# Fitting a minibinder to a C-type cytochrome

A lysine stands out from a short helix of the target, a C-type cytochrome from Limisphaerales, offering both a positive charge and a long hydrocarbon stem. Nearby lie an arginine, a patch of methionine and leucine, and an exposed proline. Every structure and binding change described here comes from computation, with no measurement to confirm it.

Target sequence: MRQSVHMVIGIPPRSWALAVGVALAVSHASLHADGATLFQKNCAPCHGPKGKPNAKMVRLLGVRDLTQSRISEAEIERQILEGRLEGTRQVMPAFKESLKEAEVKALVQHVLGLRRQSR

Starting binder, 89 residues: MKKKILKTVKKIIKLLRKYVKENPDDEEKKKEVIDLVKDILVFVVALFDGEDPKAVEAELADVIPNGDDPENALSLMEMLVDAIEKEED

Predicted complex (target, then binder):
């Protein structure tokens, strides 16, 4: 009466199947995790882990909600590379000297992804 | 008194940057700087906002992660201190 649907793994060392599954997940997550990891390290301190800043960051630095931003992909890249000023005061740091081009592009894609999550 | 506190914090930022630059490969000293930056930032924000330091610490918990680059932490503290100074004007 009960199902025998668990003939999925016929291999005694289940650690091999788990290792393969983890490796594939890590490879996929690596492409997205590079952007996500870079965002958590470099951007989330001000923007919040999901792109929604806390009230003190909004008040003090004018940090914008990335989930509702409508700026172009090129402008996202420009702001990451060059930062943002209010008058003479730096309110977002420039990353052009600390991040490689590929890393900046990974961040751009991560930020665009934050917009889709807010829908 | 408030201006003197902010001036002192800016001097501390300069000293910590020098300390970090003189010890670029010392992970223990980098951790010390990050811990100090966290404590100073919580103190300054709590003082100027009139809030309980524990509440501010919880609110800023994600702002300076423990494994961050101390140069990034110092730059963030400097930006926040400058913003607090601007508000006080």
């Amino acid at each position: 009466m009960r199902q025998s649907v668990h003939m999925v793994i016929g291999i005694p060392p289940r650690s091999w199947a788990l290792a393969v599954g983890v490796a594939l997940a890590v490879s996929h997550a690596s492409l997205h995790a590079d952007g996500a990891t870079l965002f958590q390290k470099n951007c989330a301190p001000c923007h919040g882990p999901k792109g929604k800043p806390n009230a003190k960051m909004v008040r003090l630095l004018g940090v914008r909600d990335l989930t509702q931003s409508r700026i172009s992909e090129a402008e996202i890249e420009r702001q990451i590379l060059e930062g943002r000023l209010e008058g003479t005061r730096q309110v977002m740091p420039a990353f052009k000297e600390s991040l490689k081009e590929a890393e900046v592009k990974a961040l751009v894609q991560h930020v665009l992804g934050l917009r889709r999550q807010s829908r | 008194m408030k201006k003197k506190i902010l001036k002192t914090v800016k001097k501390i930022i300069k000293l910590l940057r020098k300390y970090v630059k003189e010890n670029p490969d010392d992970e223990e000293k980098k951790k010390e700087v990050i811990d100090l930056v966290k404590d100073i930032l919580v103190f300054v924000v709590a003082l100027f906002d009139g809030e309980d330091p524990k509440a501010v610490e919880a609110e800023l918990a994600d702002v300076i992660p423990n494994g961050d680059d101390p140069e990034n932490a110092l730059s963030l503290m400097e930006m926040l201190v400058d913003a607090i100074e601007k508000e006080e004007d």

That lysine is the target's Lys56. Each variant is compared with the reference, the best design so far, which at first is the starting binder. Replacements are always in the binder.

## Helix 4 and the surroundings of the target's Lys56

The first variant has leucine in place of Pro65 and valine in place of Leu80. The loop proline rests on the target's Pro45, while Leu80, in helix 4, lies against the target's Met57, Leu60 and Leu61. In terms of predicted binding, the pair is neither a gain nor a loss, so the reference stays. Leu65 finds no lasting partner and the shorter valine only grazes its patch. New contacts elsewhere, including a hydrogen bond from the binder's Asn72 to the target's Asn42, may compensate.

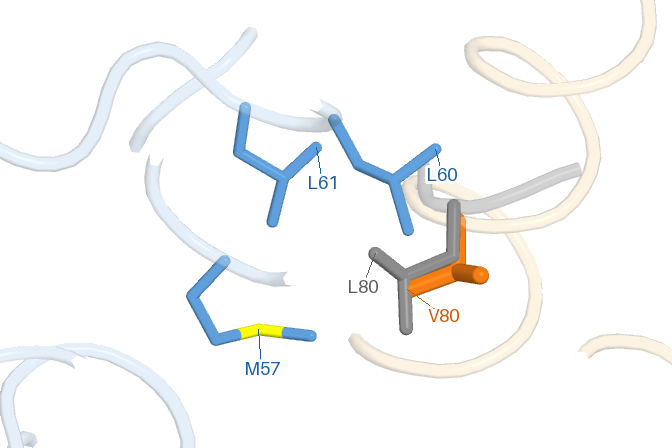
Valine in place of Leu80 by the target's Met57, Leu60 and Leu61, with the old side chain gray, the new one orange and target residues blue. Here and below, any dashes link polar atoms that lie close in one sampled model; some don't hold up in repeat predictions, and the text doesn't count them.

Next come aspartate in place of Glu51, phenylalanine in place of Glu59 and phenylalanine in place of Ala83. Both glutamates form salt bridges with the target's Lys56, and the alanine touches its Leu60. The computed affinity is flagged as sharply down. No reliable binding arrangement emerges, so new contacts cannot be read. Shortening one acid while adding two bulky rings may disturb the fit.

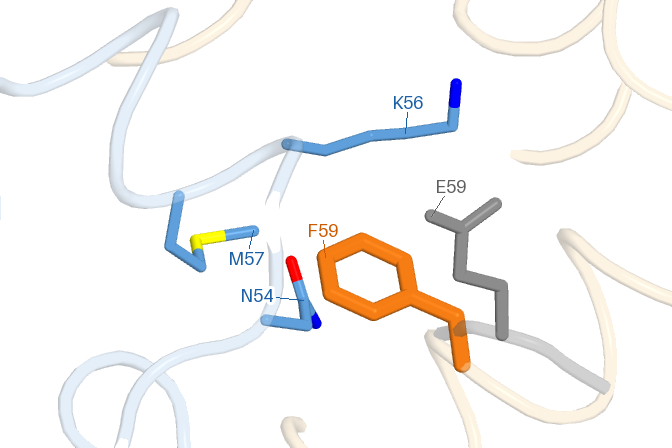
Phenylalanine in place of Glu59, overlaid on the earlier design's pose, near the target's Asn54, Lys56 and Met57.

Another variant puts methionine in place of both Leu76 and Glu87 in helix 4. The leucine skims the target's Pro45, Cys46 and Leu61; the glutamate pairs with its Arg59 and leans on its Leu60. It would seem that this leaves predicted affinity lower. The binder's placement is uncertain, but methionine cannot form a salt bridge, which is one plausible cost.

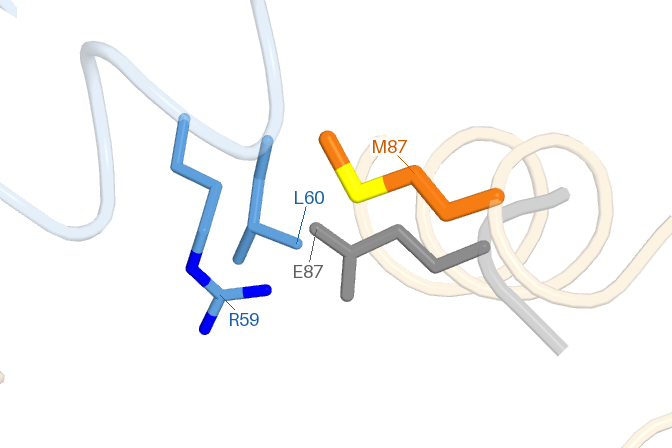
Methionine in place of Glu87 beside the target's Arg59 and Leu60.

Now take lysine in place of Asp49, aspartate in place of Leu76 and phenylalanine in place of Lys86. Asp49, in helix 2, bridges the target's Lys56 and Arg59, whereas Leu76 makes only light contact and Lys86 brushes the target's Arg89. Once these are in the sequence, affinity is expected to be far lower. The complex cannot be modelled with confidence. Likely liabilities are a positive charge facing two others and an acid beside a nonpolar patch.

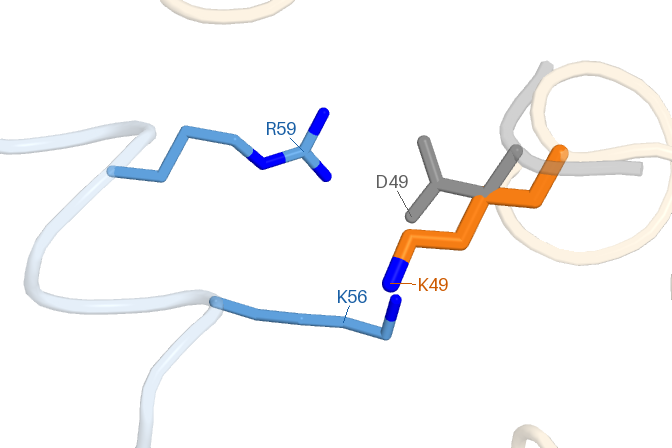
Lysine in place of Asp49, overlaid on the earlier design's pose, with the target's Lys56 and Arg59.

## Helix 2 and the loop beside the target's Pro45

The starting binder, still the reference, receives phenylalanine in place of Val45 and isoleucine in place of Gly67. The valine, in helix 2, touches the target's Lys56; the loop glycine has no regular partner. For predicted binding this is a large improvement, and the variant becomes the reference. Phe45 reaches both Lys56 and Leu60 of the target, and Ile67 settles on its Pro45. The binder's Val63 and Asn66 also gain contacts. Covering more nonpolar surface probably helps, though the two replacements cannot be credited separately.

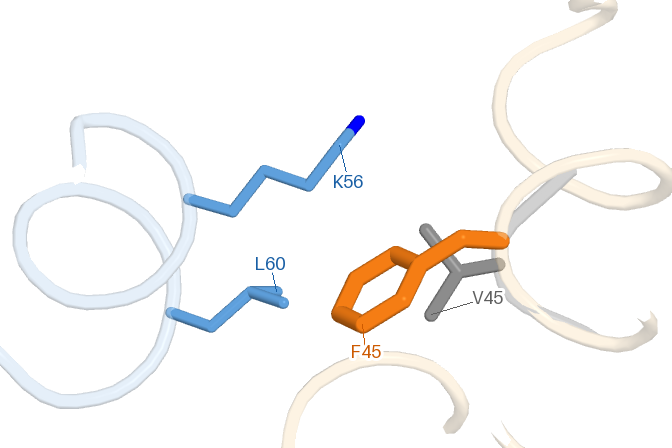
Phenylalanine in place of Val45 with the target's Lys56 and Leu60.

The following variant has proline in place of Asp49, tyrosine in place of Asn66 and glutamate in place of Ile67. Asp49 holds its salt bridges, Asn66 hydrogen-bonds to the target's Gln40 and lies on its Ala44 and Pro45, and Ile67 covers that same proline. The prediction shows affinity steeply down, with no dependable model of the complex. Proline removes the charge and can distort a helix, while glutamate is a poor cover for a nonpolar ring; either could be responsible.

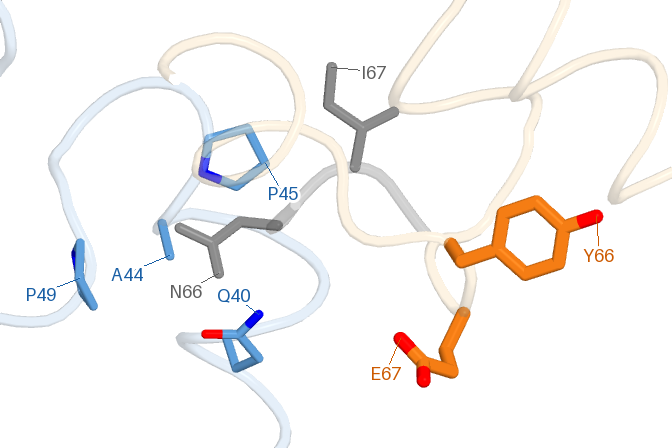
Tyrosine in place of Asn66 and glutamate in place of Ile67, overlaid on the earlier design's pose, near the target's Gln40, Ala44, Pro45 and Pro49.

Consider tyrosine in place of Phe45 with serine in place of Asp62. The phenylalanine lies across the target's Lys56 and Leu60, and the loop aspartate just reaches its Ala44, Pro49 and Asn54. These appear to leave predicted affinity much lower, and the binding position is unresolved. The added hydroxyl may be hard to accommodate, or Asp62 may matter more than its light contacts suggest.

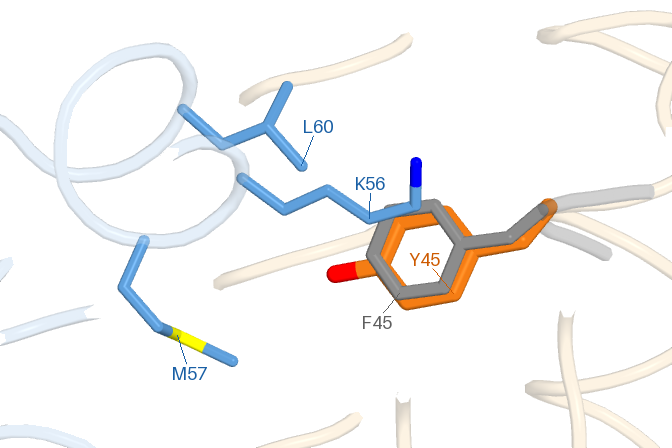
Tyrosine in place of Phe45 near the target's Lys56, Met57 and Leu60.

Tyrosine in place of Asn66 now comes alone, changing the residue that meets the target's Gln40, Ala44 and Pro45. With it in the sequence, computed affinity is higher, and this becomes the reference. The hydrogen bond disappears, but the tyrosine spreads over all those residues and reaches the target's Pro49. Aromatic rings stack well on prolines, which probably explains the gain. The earlier loss with this tyrosine therefore points to its companion replacements.

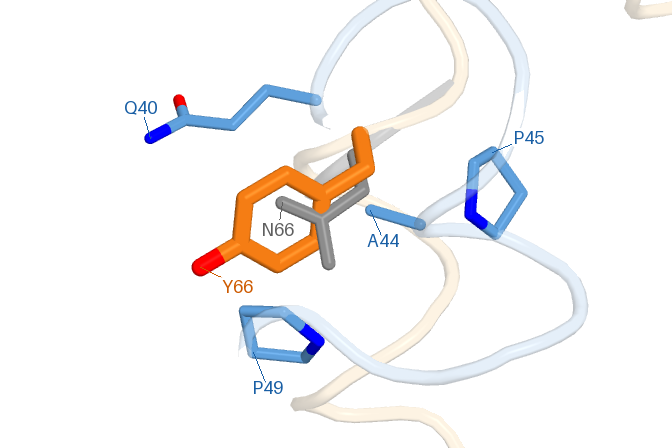
Tyrosine in place of Asn66 with the target's Gln40, Ala44, Pro45 and Pro49.

Next are isoleucine in place of the binder's Leu60, phenylalanine in place of Tyr66 and methionine in place of Ala83. The leucine, in helix 3, grazes the target's Asn54 and Lys56; Tyr66 covers the proline patch, and Ala83 meets the target's Leu60. In modelled binding, this is a long step backward from the reference. No trustworthy arrangement is available to explain it. Crowding at position 83 is possible, and the value of the tyrosine hydroxyl remains unsettled.

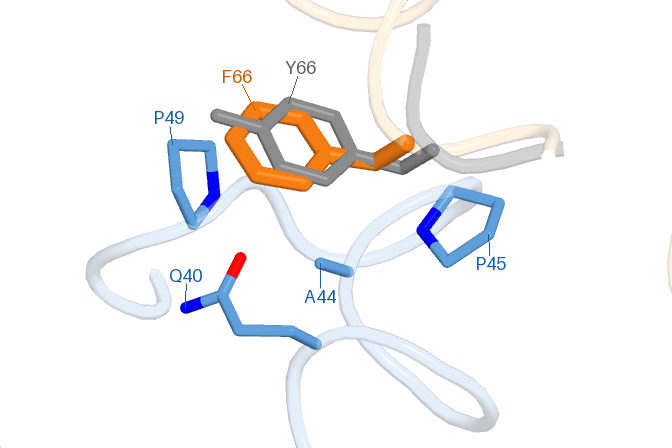
Phenylalanine in place of Tyr66 near the target's Gln40, Ala44, Pro45 and Pro49.

## Charged and nonpolar neighbors of the target's Arg59

This variant carries tyrosine in place of Asp49 and glutamate in place of Asp62. Asp49 pairs with the target's Lys56 and Arg59, and Asp62 now hydrogen-bonds to its Asn54. Predicted affinity registers a large drop. Tyr49 only brushes the target's Arg59 and Leu60, Glu62 loses the hydrogen bond, and the binder's Glu59 and Val63 lose contacts too. Both aspartates seem to supply polar interactions that the larger residues fail to reproduce.

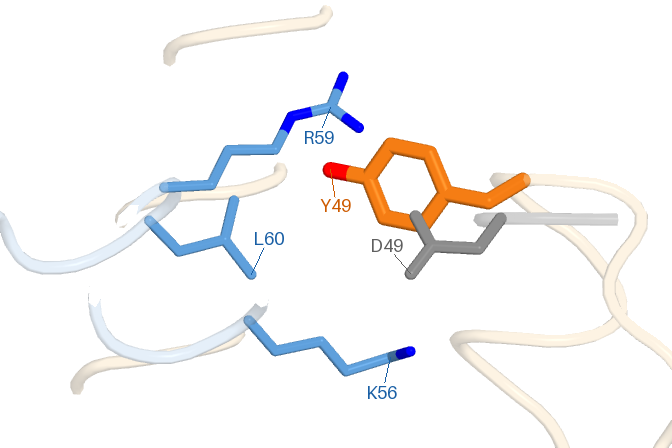
Tyrosine in place of Asp49 near the target's Lys56, Arg59 and Leu60.

Take leucine in place of Phe45, with glutamate in place of both Asp69 and Ala83. Phe45 covers the target's Lys56 and Leu60, Asp69 forms a salt bridge with its Lys41, and Ala83 touches its Leu60. It would seem that computed affinity ends up far lower. Glu83 gains a salt bridge to the target's Arg89, but Glu69 loses the one to Lys41, Leu45 hardly reaches its partners, and the binder's Ile67 leaves the target's Pro45. The new charge pair apparently cannot repay those losses.

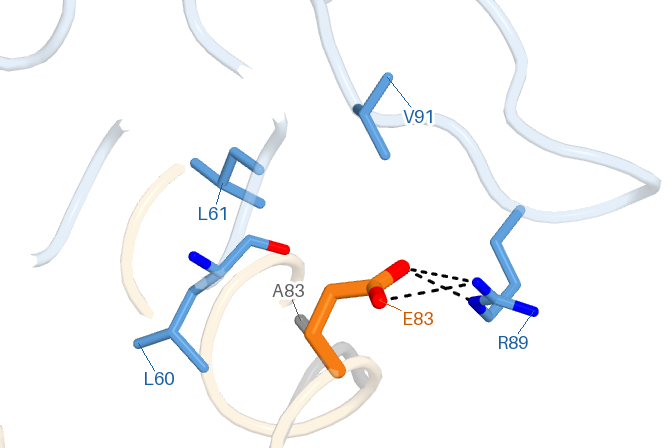
Glutamate in place of Ala83 among the target's Leu60, Leu61, Arg89 and Val91.

Another variant has glutamate in place of Asp49, the partner of the target's Lys56 and Arg59, and asparagine in place of Tyr66, which spans the proline patch. Once both are present, affinity is predicted to be lower. Glu49 keeps the salt bridges, while Asn66 retains only the target's Ala44 and Pro45. Losing the ring is the likelier cause, since introducing it alone was favorable.

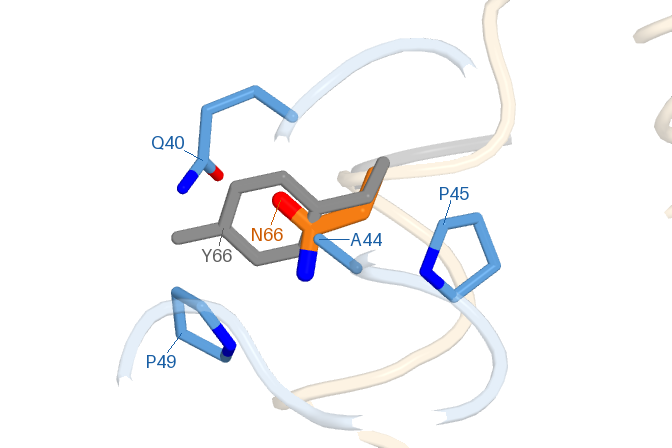
Asparagine in place of Tyr66 with the target's Gln40, Ala44, Pro45 and Pro49.

Now come isoleucine in place of Phe45, glutamate in place of Leu76 and valine in place of Leu80. Phe45 rests on the target's Lys56 and Leu60, Leu76 on its Met57, and Leu80 on its Met57, Leu60 and Leu61. For predicted binding, the set is a major setback, and no convincing complex results. Val80 was tolerated in an earlier pairing, so suspicion falls more on the lost ring and the charge beside methionine.

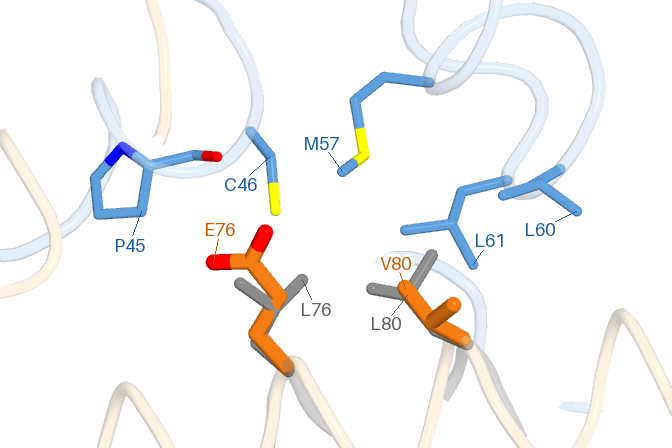
Glutamate in place of Leu76 and valine in place of Leu80 near the target's Pro45, Cys46, Met57, Leu60 and Leu61.

## Helix 3 and the target's Asn54

Here arginine goes in place of Glu59 and alanine in place of the binder's Leu60. Glu59 has a salt bridge to the target's Lys56 and a backbone hydrogen bond with its Asn54; the leucine lightly touches both. The affinity prediction is strongly down, and the binder's position is unclear. Arginine could repel the lysine, and alanine may leave helix 3 less well supported.

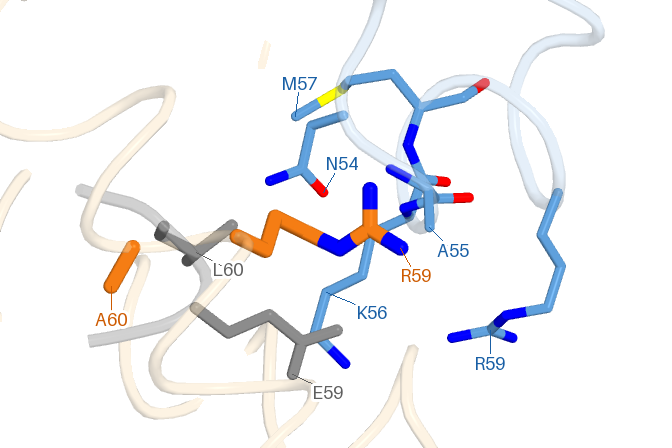
Arginine in place of Glu59 and alanine in place of Leu60, overlaid on the earlier design's pose, near the target's Asn54, Ala55, Lys56, Met57 and Arg59.

The next variant puts aspartate in place of both Ala55 and Glu59, and threonine in place of Asp68. The binder's Ala55 has no persistent contact, Glu59 engages the target's Asn54 and Lys56, and Asp68 grazes its Lys41. These seem to leave predicted affinity higher, and all three pass into the new reference. Asp55 still has no partner, Thr68 still only grazes, and Asp59 keeps the backbone hydrogen bond but loses the salt bridge. The contacts do not explain the gain, though extra negative charge near a basic surface might contribute.

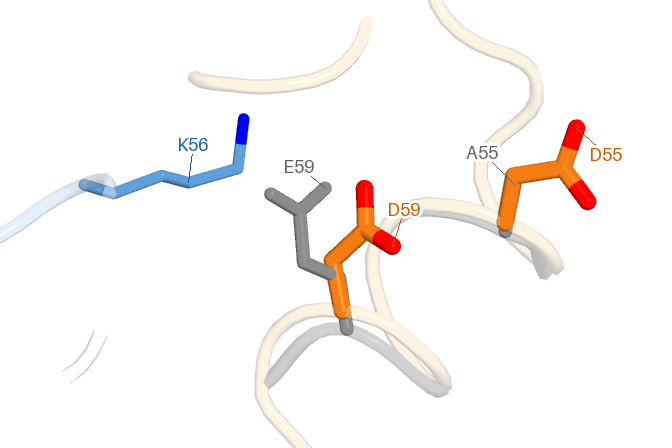
Aspartate in place of both Glu59 and Ala55, with the target's Lys56.

## The target's strand region and the binder's periphery

Consider isoleucine in place of Asp62, serine in place of Met79 and methionine in place of Ile84. Asp62 hydrogen-bonds to the target's Asn54, Met79 lies along its Leu61 and the stretch from Gln90 to Pro93, and Ile84 touches its Leu60. With these in the sequence, expected affinity is far lower, and the complex is poorly defined. Isoleucine cannot make the side-chain hydrogen bond, and serine is probably too small to cover methionine's footprint.

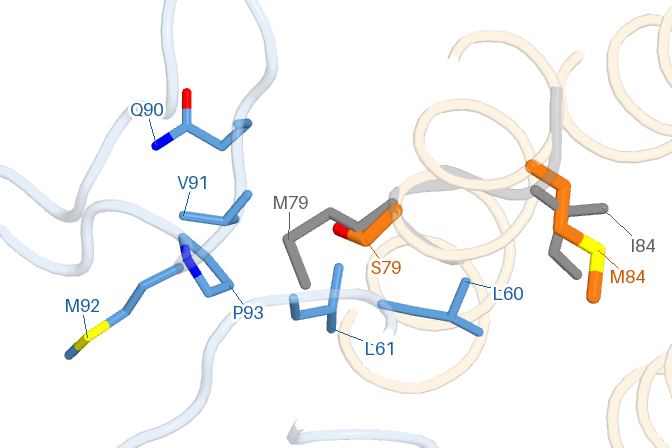
Serine in place of Met79 and methionine in place of Ile84, overlaid on the earlier design's pose, near the target's Leu60, Leu61, Gln90, Val91, Met92 and Pro93.

Helix 4 next receives tryptophan in place of both Leu76 and Ile84, and aspartate in place of Lys86. These touch the target's Met57, Leu60 and Arg89 respectively, the lysine sitting close to a like charge. In predicted binding, this is a large step backward. Trp76 shifts to the target's Asn42, Pro45 and Cys46, Trp84 stays on its Leu60, and Asp86 forms a salt bridge with its Arg89. These promising contacts do not explain the loss. The big rings may strain the fit, as the binder's Val63 and Glu87 both lose packing.

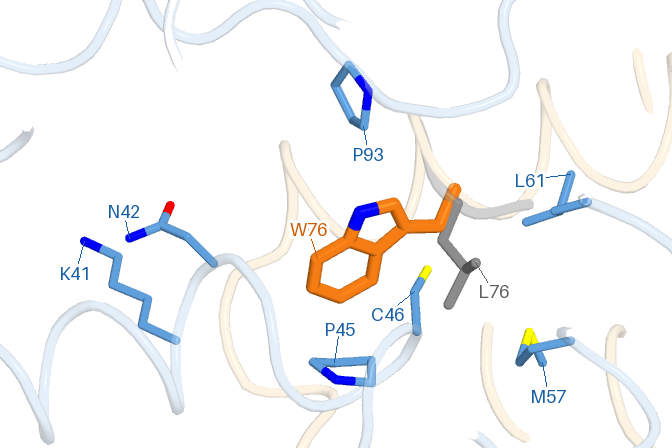
Tryptophan in place of Leu76 among the target's Lys41, Asn42, Pro45, Cys46, Met57, Leu61 and Pro93.

A further variant has leucine in place of Lys3, in helix 1, and threonine in place of Glu71, in helix 4. Neither original residue stays in contact with the target. The computed affinity reads as flat, and the reference is kept. The new side chains also lack partners, which probably explains the indifference.

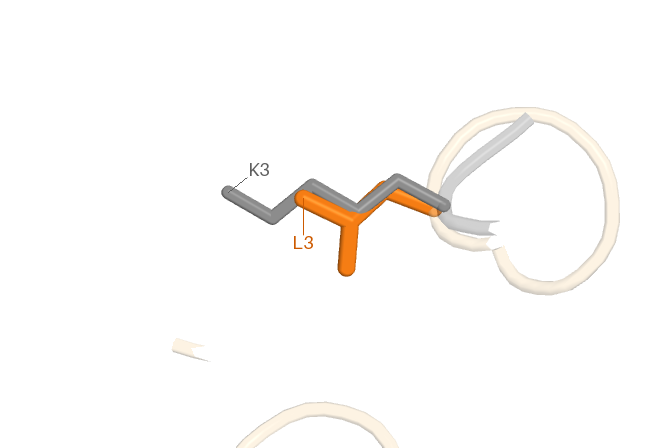
Leucine in place of Lys3, with no target residue close enough to draw.

## What the target wants from a binder

The best design carries Phe45, Asp55, Asp59, Tyr66, Ile67 and Thr68. It is predicted to bind far better than the starting binder, with a confidently modelled interface.

Final sequence: MKKKILKTVKKIIKLLRKYVKENPDDEEKKKEVIDLVKDILVFVFALFDGEDPKDVEADLADVIPYITDPENALSLMEMLVDAIEKEED

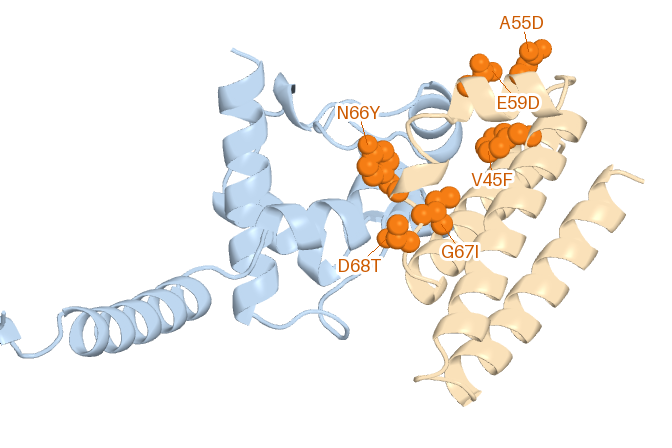
The final complex, with the target pale blue, the binder pale orange and side chains that differ from the start as orange spheres.

The predictions favor nonpolar cover in two areas. Over the target's Pro45 and Pro49, the binder does best with Tyr66, the only replacement tested alone, with Ile67 alongside. Around the target's Lys56 stem, Met57, Leu60 and Leu61, they favor the binder's Phe45 and a helix 4 face of Leu76, Met79, Leu80, a small Ala83 and Ile84.

They also favor acids around that core: binder positions 49, 51 and 87 facing the target's Lys56 and Arg59, Asp69 facing its Lys41, and short aspartates at 59 and 62 beside its Asn54.

Most cautions rest on combined replacements. Predicted binding suffers in variants that put positive charge at binder positions 49 or 59, acids at 67 or 76, extra bulk at 76, 83 or 84, or smaller side chains at 45, 66 or 79. Even a new salt bridge to the target's Arg89 is not predicted to rescue a design that disturbs the surrounding fit.